Antibody Fv variants against a nuclear transport factor 2 family protein

The target is a nuclear transport factor 2 family protein from Nitrospirota: MSATNLQQRLEDLLSHIRQGKVIEAMNEFYDTDTVMQDNANPPTKGLAANIEREKQFMNGVKEWKGFHVTATGIGDNTTFYESAMDFIATNGQPVHMEQTSVAKWKNSKIVHERFYYDTGKRAS

The starting Fv, numbered sequentially along each chain, is: VH: QVQLVQSGAEVKKPGASVKVSCKGSGYFSIYANIHWVRQAPGQRLEWIGEIDPQYDETYYNQKFKGRVTLTVDISASTAYMELSSLRSEDTAVYYCARSPNFPGTLEGLDVWGQGTLVTVSS VL: DVVMTQSPLSLPVTPGEPASISCRSSQSLYLSNGKNGLNWYLQKPGQSPQLLIYGASNRASGVPDRFSGSGSGTDFTLKISRVEAEDVGVYYCMQDWAISLTFGQGTKVEIK

Computed backbone of the complex, before any changes:
């Protein structure tokens, strides 16, 4: 896949997320057998399982505040982006998440994505 | 509204086990940790342990290590606490409570169950 | 374990007057993110505890603004600017700085 095509796919993906069309984005841009991973945690295999995880995340959100992309990058069948997400959790706490996505693409679909972020929690 | 509903009161003899359930509604997800806290009559709150259902990870107060087991059935939106080898000192109200598990979140036990009285008597 | 010590243990109050409760930890509750792992709970008579304050100074959702928390490190304070009859109960501080959570002894607030 050319770097120009990959950049357009990334921009379209980020446009969906910015509009709050996250489930639609997962169905459009992710392979049925995609694997998604947070930090060094066990990966979640399959698009259906990852959609269920996303729905559970969304159930914890009382009010969305924003999604802001601060940087992007393109590599060999690989996309990178840095973003900030802001929302109010159902317990009333404001949440600010900064994360980096590294996604591997095949046949114009994401087959593997890993998110990197600081949990803010003390290690054991 | 988010609620945690616990199983009913139990009367047990010393040496027995008890299993208390905690069923969530509205917001029982892998993005929340479930804690168990007890309160003996006239005493302070005492933390028993927590379970992170996202990775099936448990942490126990060492006071209860070897006697307590925490589990979650995500499909049933239910957490369980099993306490074995019961003693009269285990007579208490047992609470489940949740905390959010989002990155950067300060923890607070923001939703509590109604409590389950466990009475241990001979 | 982190030891949490509350003062006073009993606090009779007159409605409309301020109240203040102190909590001290055996070690600093300062987290690497610049916040403090300190919570305040109210347990009203016959009820489950309810979260009032998290992160030392942040009111939980639905908590009246007459409640405020302050302090850092090892010394923390809960203030009620004007006590109401519904504020009676036992107030607990709790640290969530460590994995093993610990509570203070409790402060019983009652109308005199």
């Amino acid at each position: 896949m050319s770097a120009t095509n990959l950049q357009q796919r990334l921009e379209d993906l980020l446009s969906h997320i910015r509009q709050g069309k996250v489930i639609e984005a997962m169905n459009e841009f992710y392979d049925t057998d995609t694997v998604m991973q947070d930090n060094a945690n066990p990966p979640t295999k399959g698009l259906a399982a990852n959609i269920e995880r996303e729905k559970q995340f969304m159930n914890g959100v009382k009010e969305w505040k924003g999604f802001h992309v601060t940087a992007t990058g393109i590599g060999d069948n690989t996309t990178f982006y840095e973003s900030a997400m802001d929302f109010i959790a159902t317990n009333g706490q404001p949440v600010h998440m900064e994360q980096t996505s590294v996604a591997k693409w095949k046949n114009s679909k994401i087959v593997h994505e890993r998110f990197y972020y600081d949990t803010g929690k003390r290690a054991s | 509204q988010v609620q945690l509903v616990q199983s009913g009161a139990e009367v047990k003899k010393p040496g027995a086990s008890v299993k208390v359930s905690c069923k969530g509604s509205g917001y029982f997800s892998i993005y929340a940790n479930i804690h168990w806290v007890r309160q003996a009559p006239g005493q302070r709150l005492e933390w028993i342990g927590e379970i992170d259902p996202q990775y099936d990870e448990t942490y126990y107060n060492q006071k209860f290590k070897g006697r307590v087991t925490l589990t979650v059935d995500i499909s049933a939106s239910t957490a369980y606490m099993e306490l074995s080898s019961l003693r009269s000192e285990d007579t208490a109200v047992y609470y489940c409570a949740r905390s959010p598990n989002f990155p950067g979140t300060l923890e607070g036990l923001d939703v509590w169950g109604q409590g389950t009285l466990v009475t241990v008597s001979s | 374990d982190v030891v949490m010590t509350q003062s006073p243990l009993s606090l009779p109050v007159t409605p409309g007057e301020p109240a203040s409760i102190s909590c001290r930890s055996s070690q600093s509750l300062y987290l690497s993110n610049g916040k403090n792992g300190l919570n305040w709970y109210l347990q009203k008579p016959g009820q489950s505890p309810q979260l009032l304050i998290y992160g030392a100074s942040n009111r939980a959702s639905g908590v009246p603004d007459r409640f405020s928390g302050s302090g850092s490190g090892t010394d923390f304070t809960l203030k009620i600017s004007r006590v109401e009859a519904e504020d009676v109960g036992v107030y607990y501080c709790m640290q969530d700085w460590a994995i093993s959570l610990t509570f203070g002894q409790g402060t019983k607030v009652e109308i005199k």

Every structure and effect described here is a model's prediction, and none has been checked by experiment.

1. The first design makes the replacement VL Y30→D in CDR-L1, and it scores level with the starting Fv, our reference. Neither tyrosine nor aspartate keeps a lasting contact with the target, which probably explains why so different a side chain is tolerated. A hydrogen bond appears between VL S61 and target K62 without evident benefit, and the tyrosine stays.

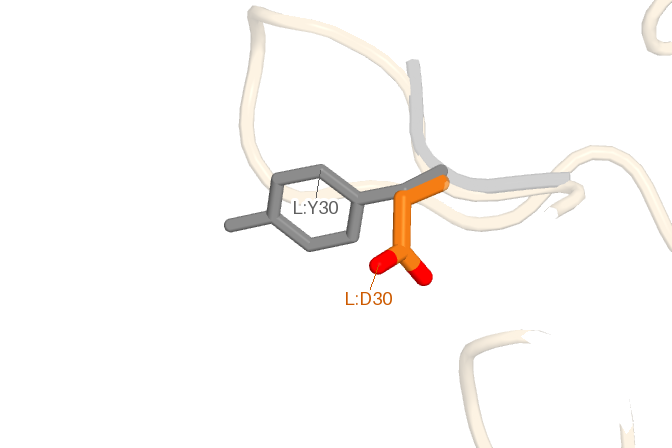
VL Y30→D, old side chain gray and new one orange, with no target residue (blue in these close-ups) near enough to be drawn. In every panel, a dashed line is a polar contact in that particular model; the description keeps to bonds found in a majority of the models.

2. Next is VH P103→F in CDR-H3, and predicted binding is far stronger. Proline reaches only target M97 and Y117. Phenylalanine keeps both and adds F57, M85, F87 and V95, a hydrophobic patch spanning helix and strands. Covering that patch with a large nonpolar ring is the likely source of the gain. The pose also shifts: VH Y27 gains a hydrogen bond to the backbone of target Q56, VH R98 loses its bond to target T90, and the backbone bond to target Q93 passes from VH L106 to VH E107. This design becomes the reference.

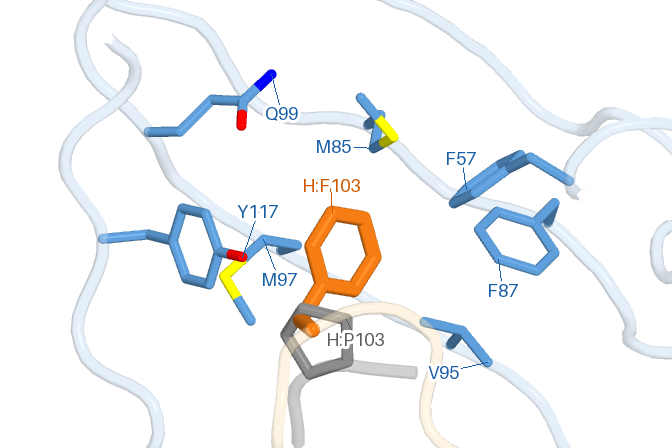
VH P103→F with target F57, M85, F87, V95, M97 and Y117.

3. VL S32→F, in CDR-L1, scores far below the reference. The serine hydroxyl hydrogen-bonds to target D118, whereas phenylalanine cannot make that bond and finds no consistent partner. Neighboring VL N33 also loses contact with target G120. This target loop seems to suit a small polar side chain, so we keep serine.

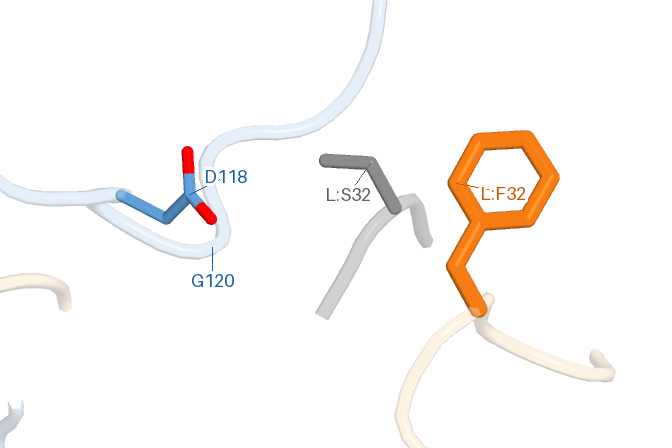
VL S32→F beside target D118 and G120.

4. In CDR-H2, VH Y55→N is predicted to weaken binding greatly. The tyrosine ring lies against target N41 and P42, while the shorter asparagine only grazes them. The contact between VL N33 and target G120 disappears too. Aromatic rings often stack well on proline, so the lost ring surface is a plausible cause. The reference is unchanged.

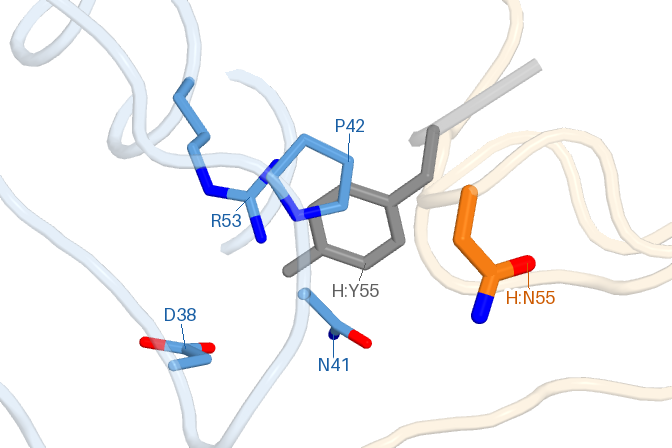
VH Y55→N with target D38, N41, P42 and R53.

5. VH P100→L, in CDR-H3, gives a better predicted binder. In the reference, proline hardly reaches target N91, but leucine rests against it, presumably because its longer side chain spans the gap. Elsewhere, VH S29 meets target Q56, and VL I99 leaves target S124. We carry L100 forward with F103 in the new reference.

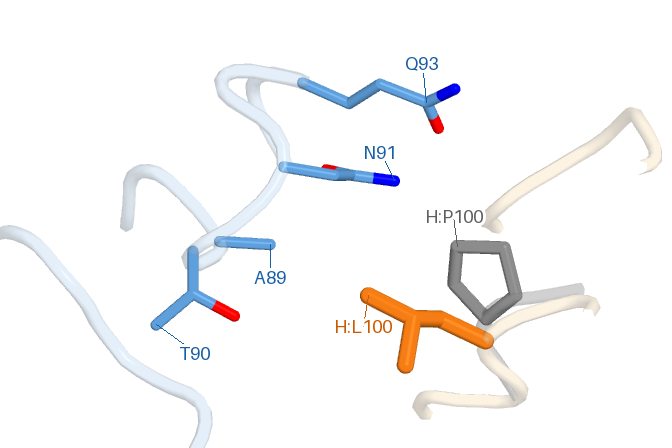
VH P100→L near target A89, T90, N91 and Q93.

6. With VL D96→E in CDR-L3, predicted binding is about the same. Aspartate has no regular target partner, and glutamate, with the same charge and a little more reach, only brushes target R122. VL I99 gains a backbone hydrogen bond with target A123 and a contact with S124, but these bring no clear advantage. The replacement is not kept.

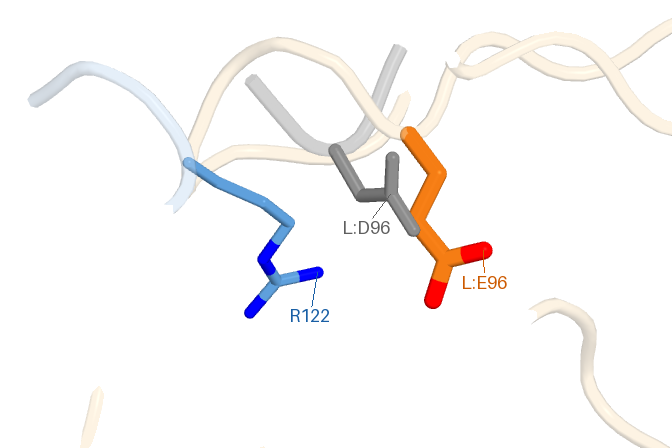
VL D96→E with target R122.

7. The calculation is indifferent to VH Y31→F in CDR-H1. Tyrosine sits against target Q56 and F57 and hydrogen-bonds to the backbone of R53. Phenylalanine gives up that bond but lies along the same helical residues, while VH Y55 picks up a bond to target R53. The hydroxyl therefore looks dispensable as long as the ring remains. The reference keeps tyrosine.

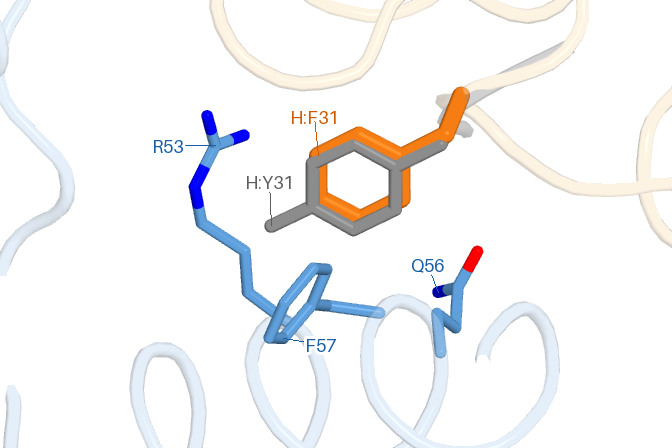
VH Y31→F alongside target R53, Q56 and F57.

8. VL W97→F, in CDR-L3, scores about even with the reference. Tryptophan contacts target R122, and their backbones share a hydrogen bond. With phenylalanine, both interactions move to target A123. A backbone bond needs no particular side chain, and the exchange appears to be an equal trade. Tryptophan stays.

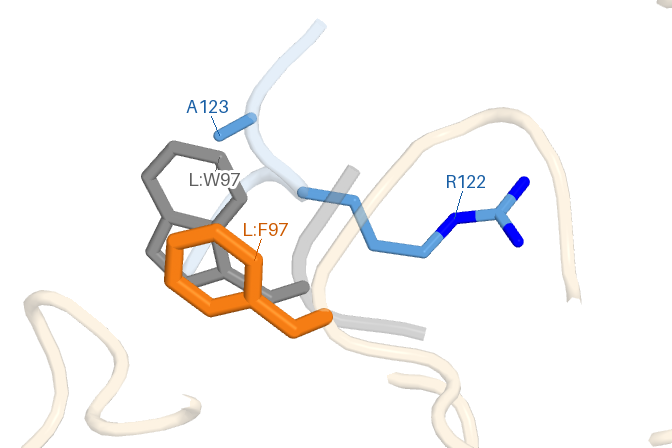
VL W97→F with target R122 and A123.

9. VL Y30→D returns, now on the reference carrying VH L100 and F103, and predicted binding hardly moves. Tyrosine makes only glancing contact with target R122, and aspartate, despite its complementary charge, forms no lasting pair with it. VL I99 gains contacts with target A123 and S124. VL position 30 still looks peripheral, and we leave it alone.

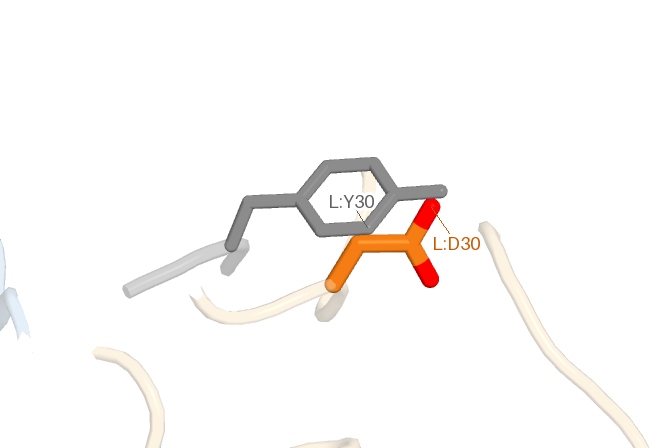
VL Y30→D, with no target residue close enough to be shown.

10. VH I30→D + T105→L + E107→T is strongly disfavored by the calculation. VH I30 lies against target R53 and Q56 and bonds to Q56 through its backbone; aspartate retains only the packing with Q56. VH Y27 and Y31 also lose their hydrogen bonds to the backbone of that helix. In CDR-H3, leucine at 105 skims the target much as threonine does, and threonine at 107 preserves the backbone bond to target Q93 while adding some contact. A loosened hold on the helix is a reasonable explanation, although no replacement is isolated here. None is kept.

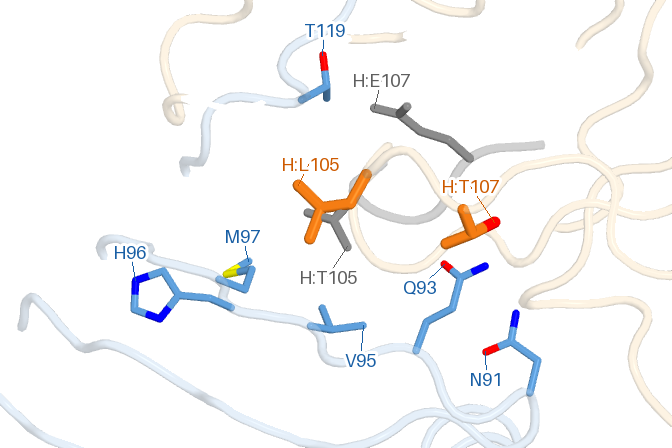
VH T105→L + E107→T with target N91, Q93, V95, H96, M97 and T119.

11. The framework replacement VL Y54→L makes a much poorer predicted binder. Both side chains contact target Q93, so the local contacts do not explain the drop. Farther away, VH Y27 loses its bond to target Q56 and its contact with G60, and VH S29 parts from target Q56. The tyrosine may help set how the whole Fv sits, and it stays.

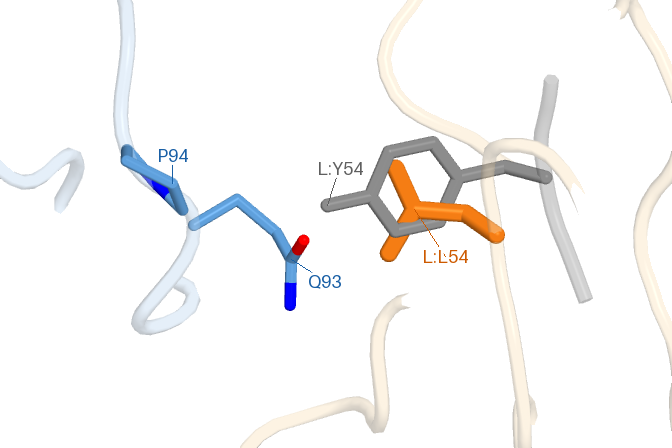
VL Y54→L beside target Q93 and P94.

12. VH Y55→F + L106→H + E107→G is predicted to strengthen binding. Phenylalanine at 55 loses the hydrogen bond to target N41, yet keeps a ring against N41 and P42 and also meets D38. At 106, leucine's contacts with target Q93 and V95 give way to histidine's with G120 and R122, and its polar ring hydrogen-bonds to the backbone of T119 and G120. Glycine at 107 maintains the backbone bond to target Q93. VL S32 and I99 also gain bonds to the backbone of target K121 and A123, respectively. Closer engagement of this C-terminal stretch may explain the gain, but the credit belongs to the set. All three enter the reference.

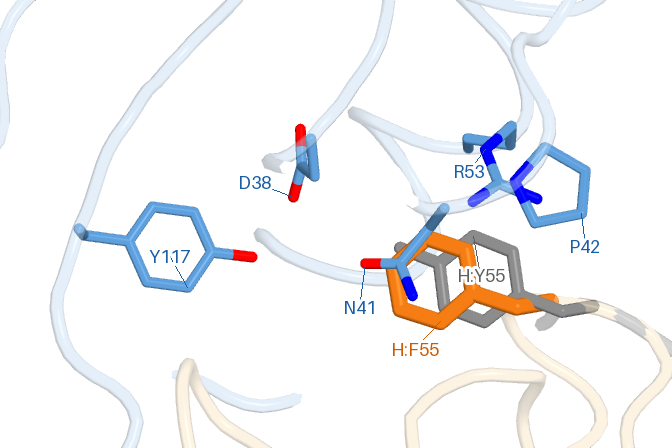
VH Y55→F with target D38, N41, P42, R53 and Y117.

13. For VH F102→Y + VL D96→Y + VL A98→V, predicted binding is weaker. VH F102 nestles among target F57, G60, F87, A89 and V95. Tyrosine there adds a hydrogen bond to the F57 backbone but loses A89. The larger VL side chains press closer to target R122 and A123, while VL S32 loses its bond to target K121 and VL I99 its packing against target A123. The cost could come from a hydroxyl in a nonpolar site or from crowding at the target's tail, and this design cannot separate the two. The reference stands.

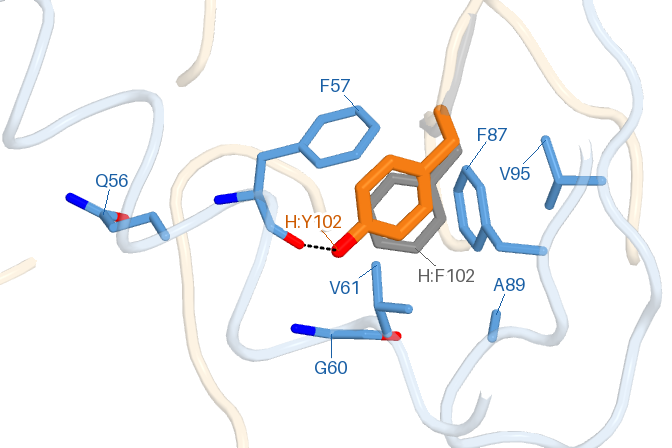
VH F102→Y among target F57, G60, F87, A89 and V95.

14. VL S32→T leaves predicted binding essentially unchanged. Threonine reproduces serine's hydrogen bonds to target D118 and the backbone of K121. Taken with the phenylalanine in design 3, this suggests that a small hydroxyl-bearing side chain is what fits. Serine remains in the reference.

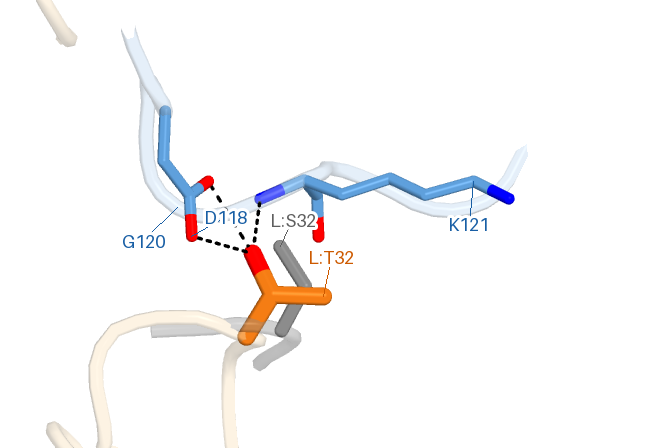
VL S32→T with target D118, G120 and K121.

15. VH I30→P + F55→Y + F103→G scores far below the reference. Proline at 30 loses the contact with target R53 and the backbone bond to Q56. Tyrosine at 55 stays against target N41 and P42 and bonds to D38. Glycine at 103 abandons target F57, M85, F87 and M97 and scarcely reaches Y117. Given design 2, uncovering that hydrophobic patch is probably a major cost, though the other replacements may contribute. None is adopted.

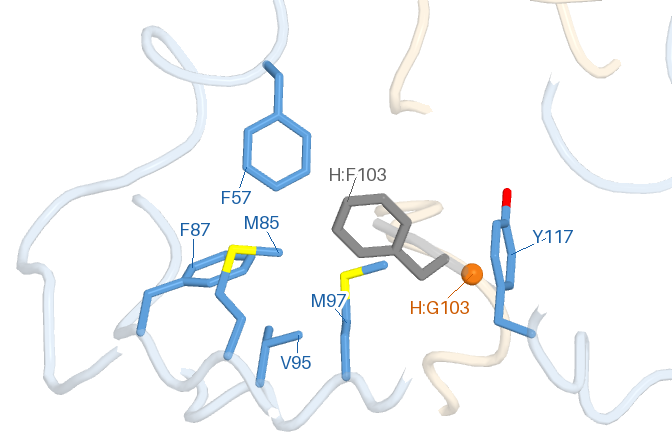
VH F103→G with target F57, M85, F87, V95, M97 and Y117.

The best design overall is number 12, a far better predicted binder than the start, with a confidently modelled interface. It carries VH Y55→F + P100→L + P103→F + L106→H + E107→G.

Its sequence is: VH: QVQLVQSGAEVKKPGASVKVSCKGSGYFSIYANIHWVRQAPGQRLEWIGEIDPQFDETYYNQKFKGRVTLTVDISASTAYMELSSLRSEDTAVYYCARSLNFFGTHGGLDVWGQGTLVTVSS VL: DVVMTQSPLSLPVTPGEPASISCRSSQSLYLSNGKNGLNWYLQKPGQSPQLLIYGASNRASGVPDRFSGSGSGTDFTLKISRVEAEDVGVYYCMQDWAISLTFGQGTKVEIK

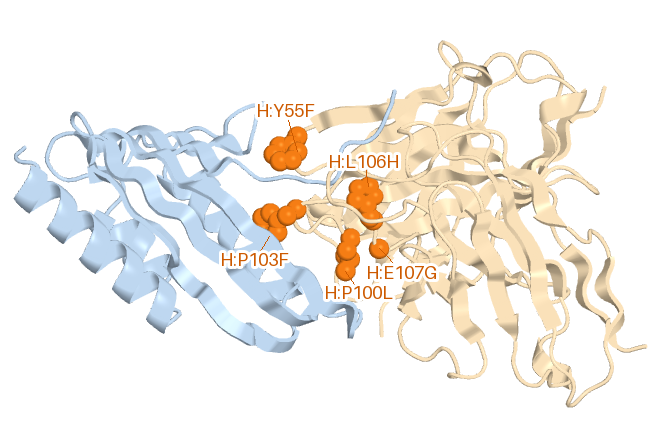
The final complex, target pale blue and binder pale orange, with side chains that differ from the start as orange spheres.

For this target, the predictions favor, above all, nonpolar rings in CDR-H3. Phenylalanine at VH 103 covers target F57, M85, F87, M97 and Y117, while VH F102 occupies the adjoining surface. Leucine at VH 100 is favored over proline for reaching target N91. Around this core, the calculation prefers an aromatic ring at VH 55 against target N41 and P42, tyrosine over leucine at VL 54 beside target Q93, and serine or threonine at VL 32 for target D118. Along the target helix, VH 31 accepts tyrosine or phenylalanine. Isoleucine at VH 30, histidine at VH 106 and glycine at VH 107 belong to the favored arrangement too, though the evidence for them, as for VH F102, comes only from combined replacements.

The predictions argue against shrinking VH 103, removing the ring at VH 55 or VL 54, or placing a bulky hydrophobe at VL 32. More tentatively, they disfavor aspartate or proline at VH 30 and tyrosine at VH 102. The single replacements tried at VL 30, 96 and 97 make little difference to predicted binding.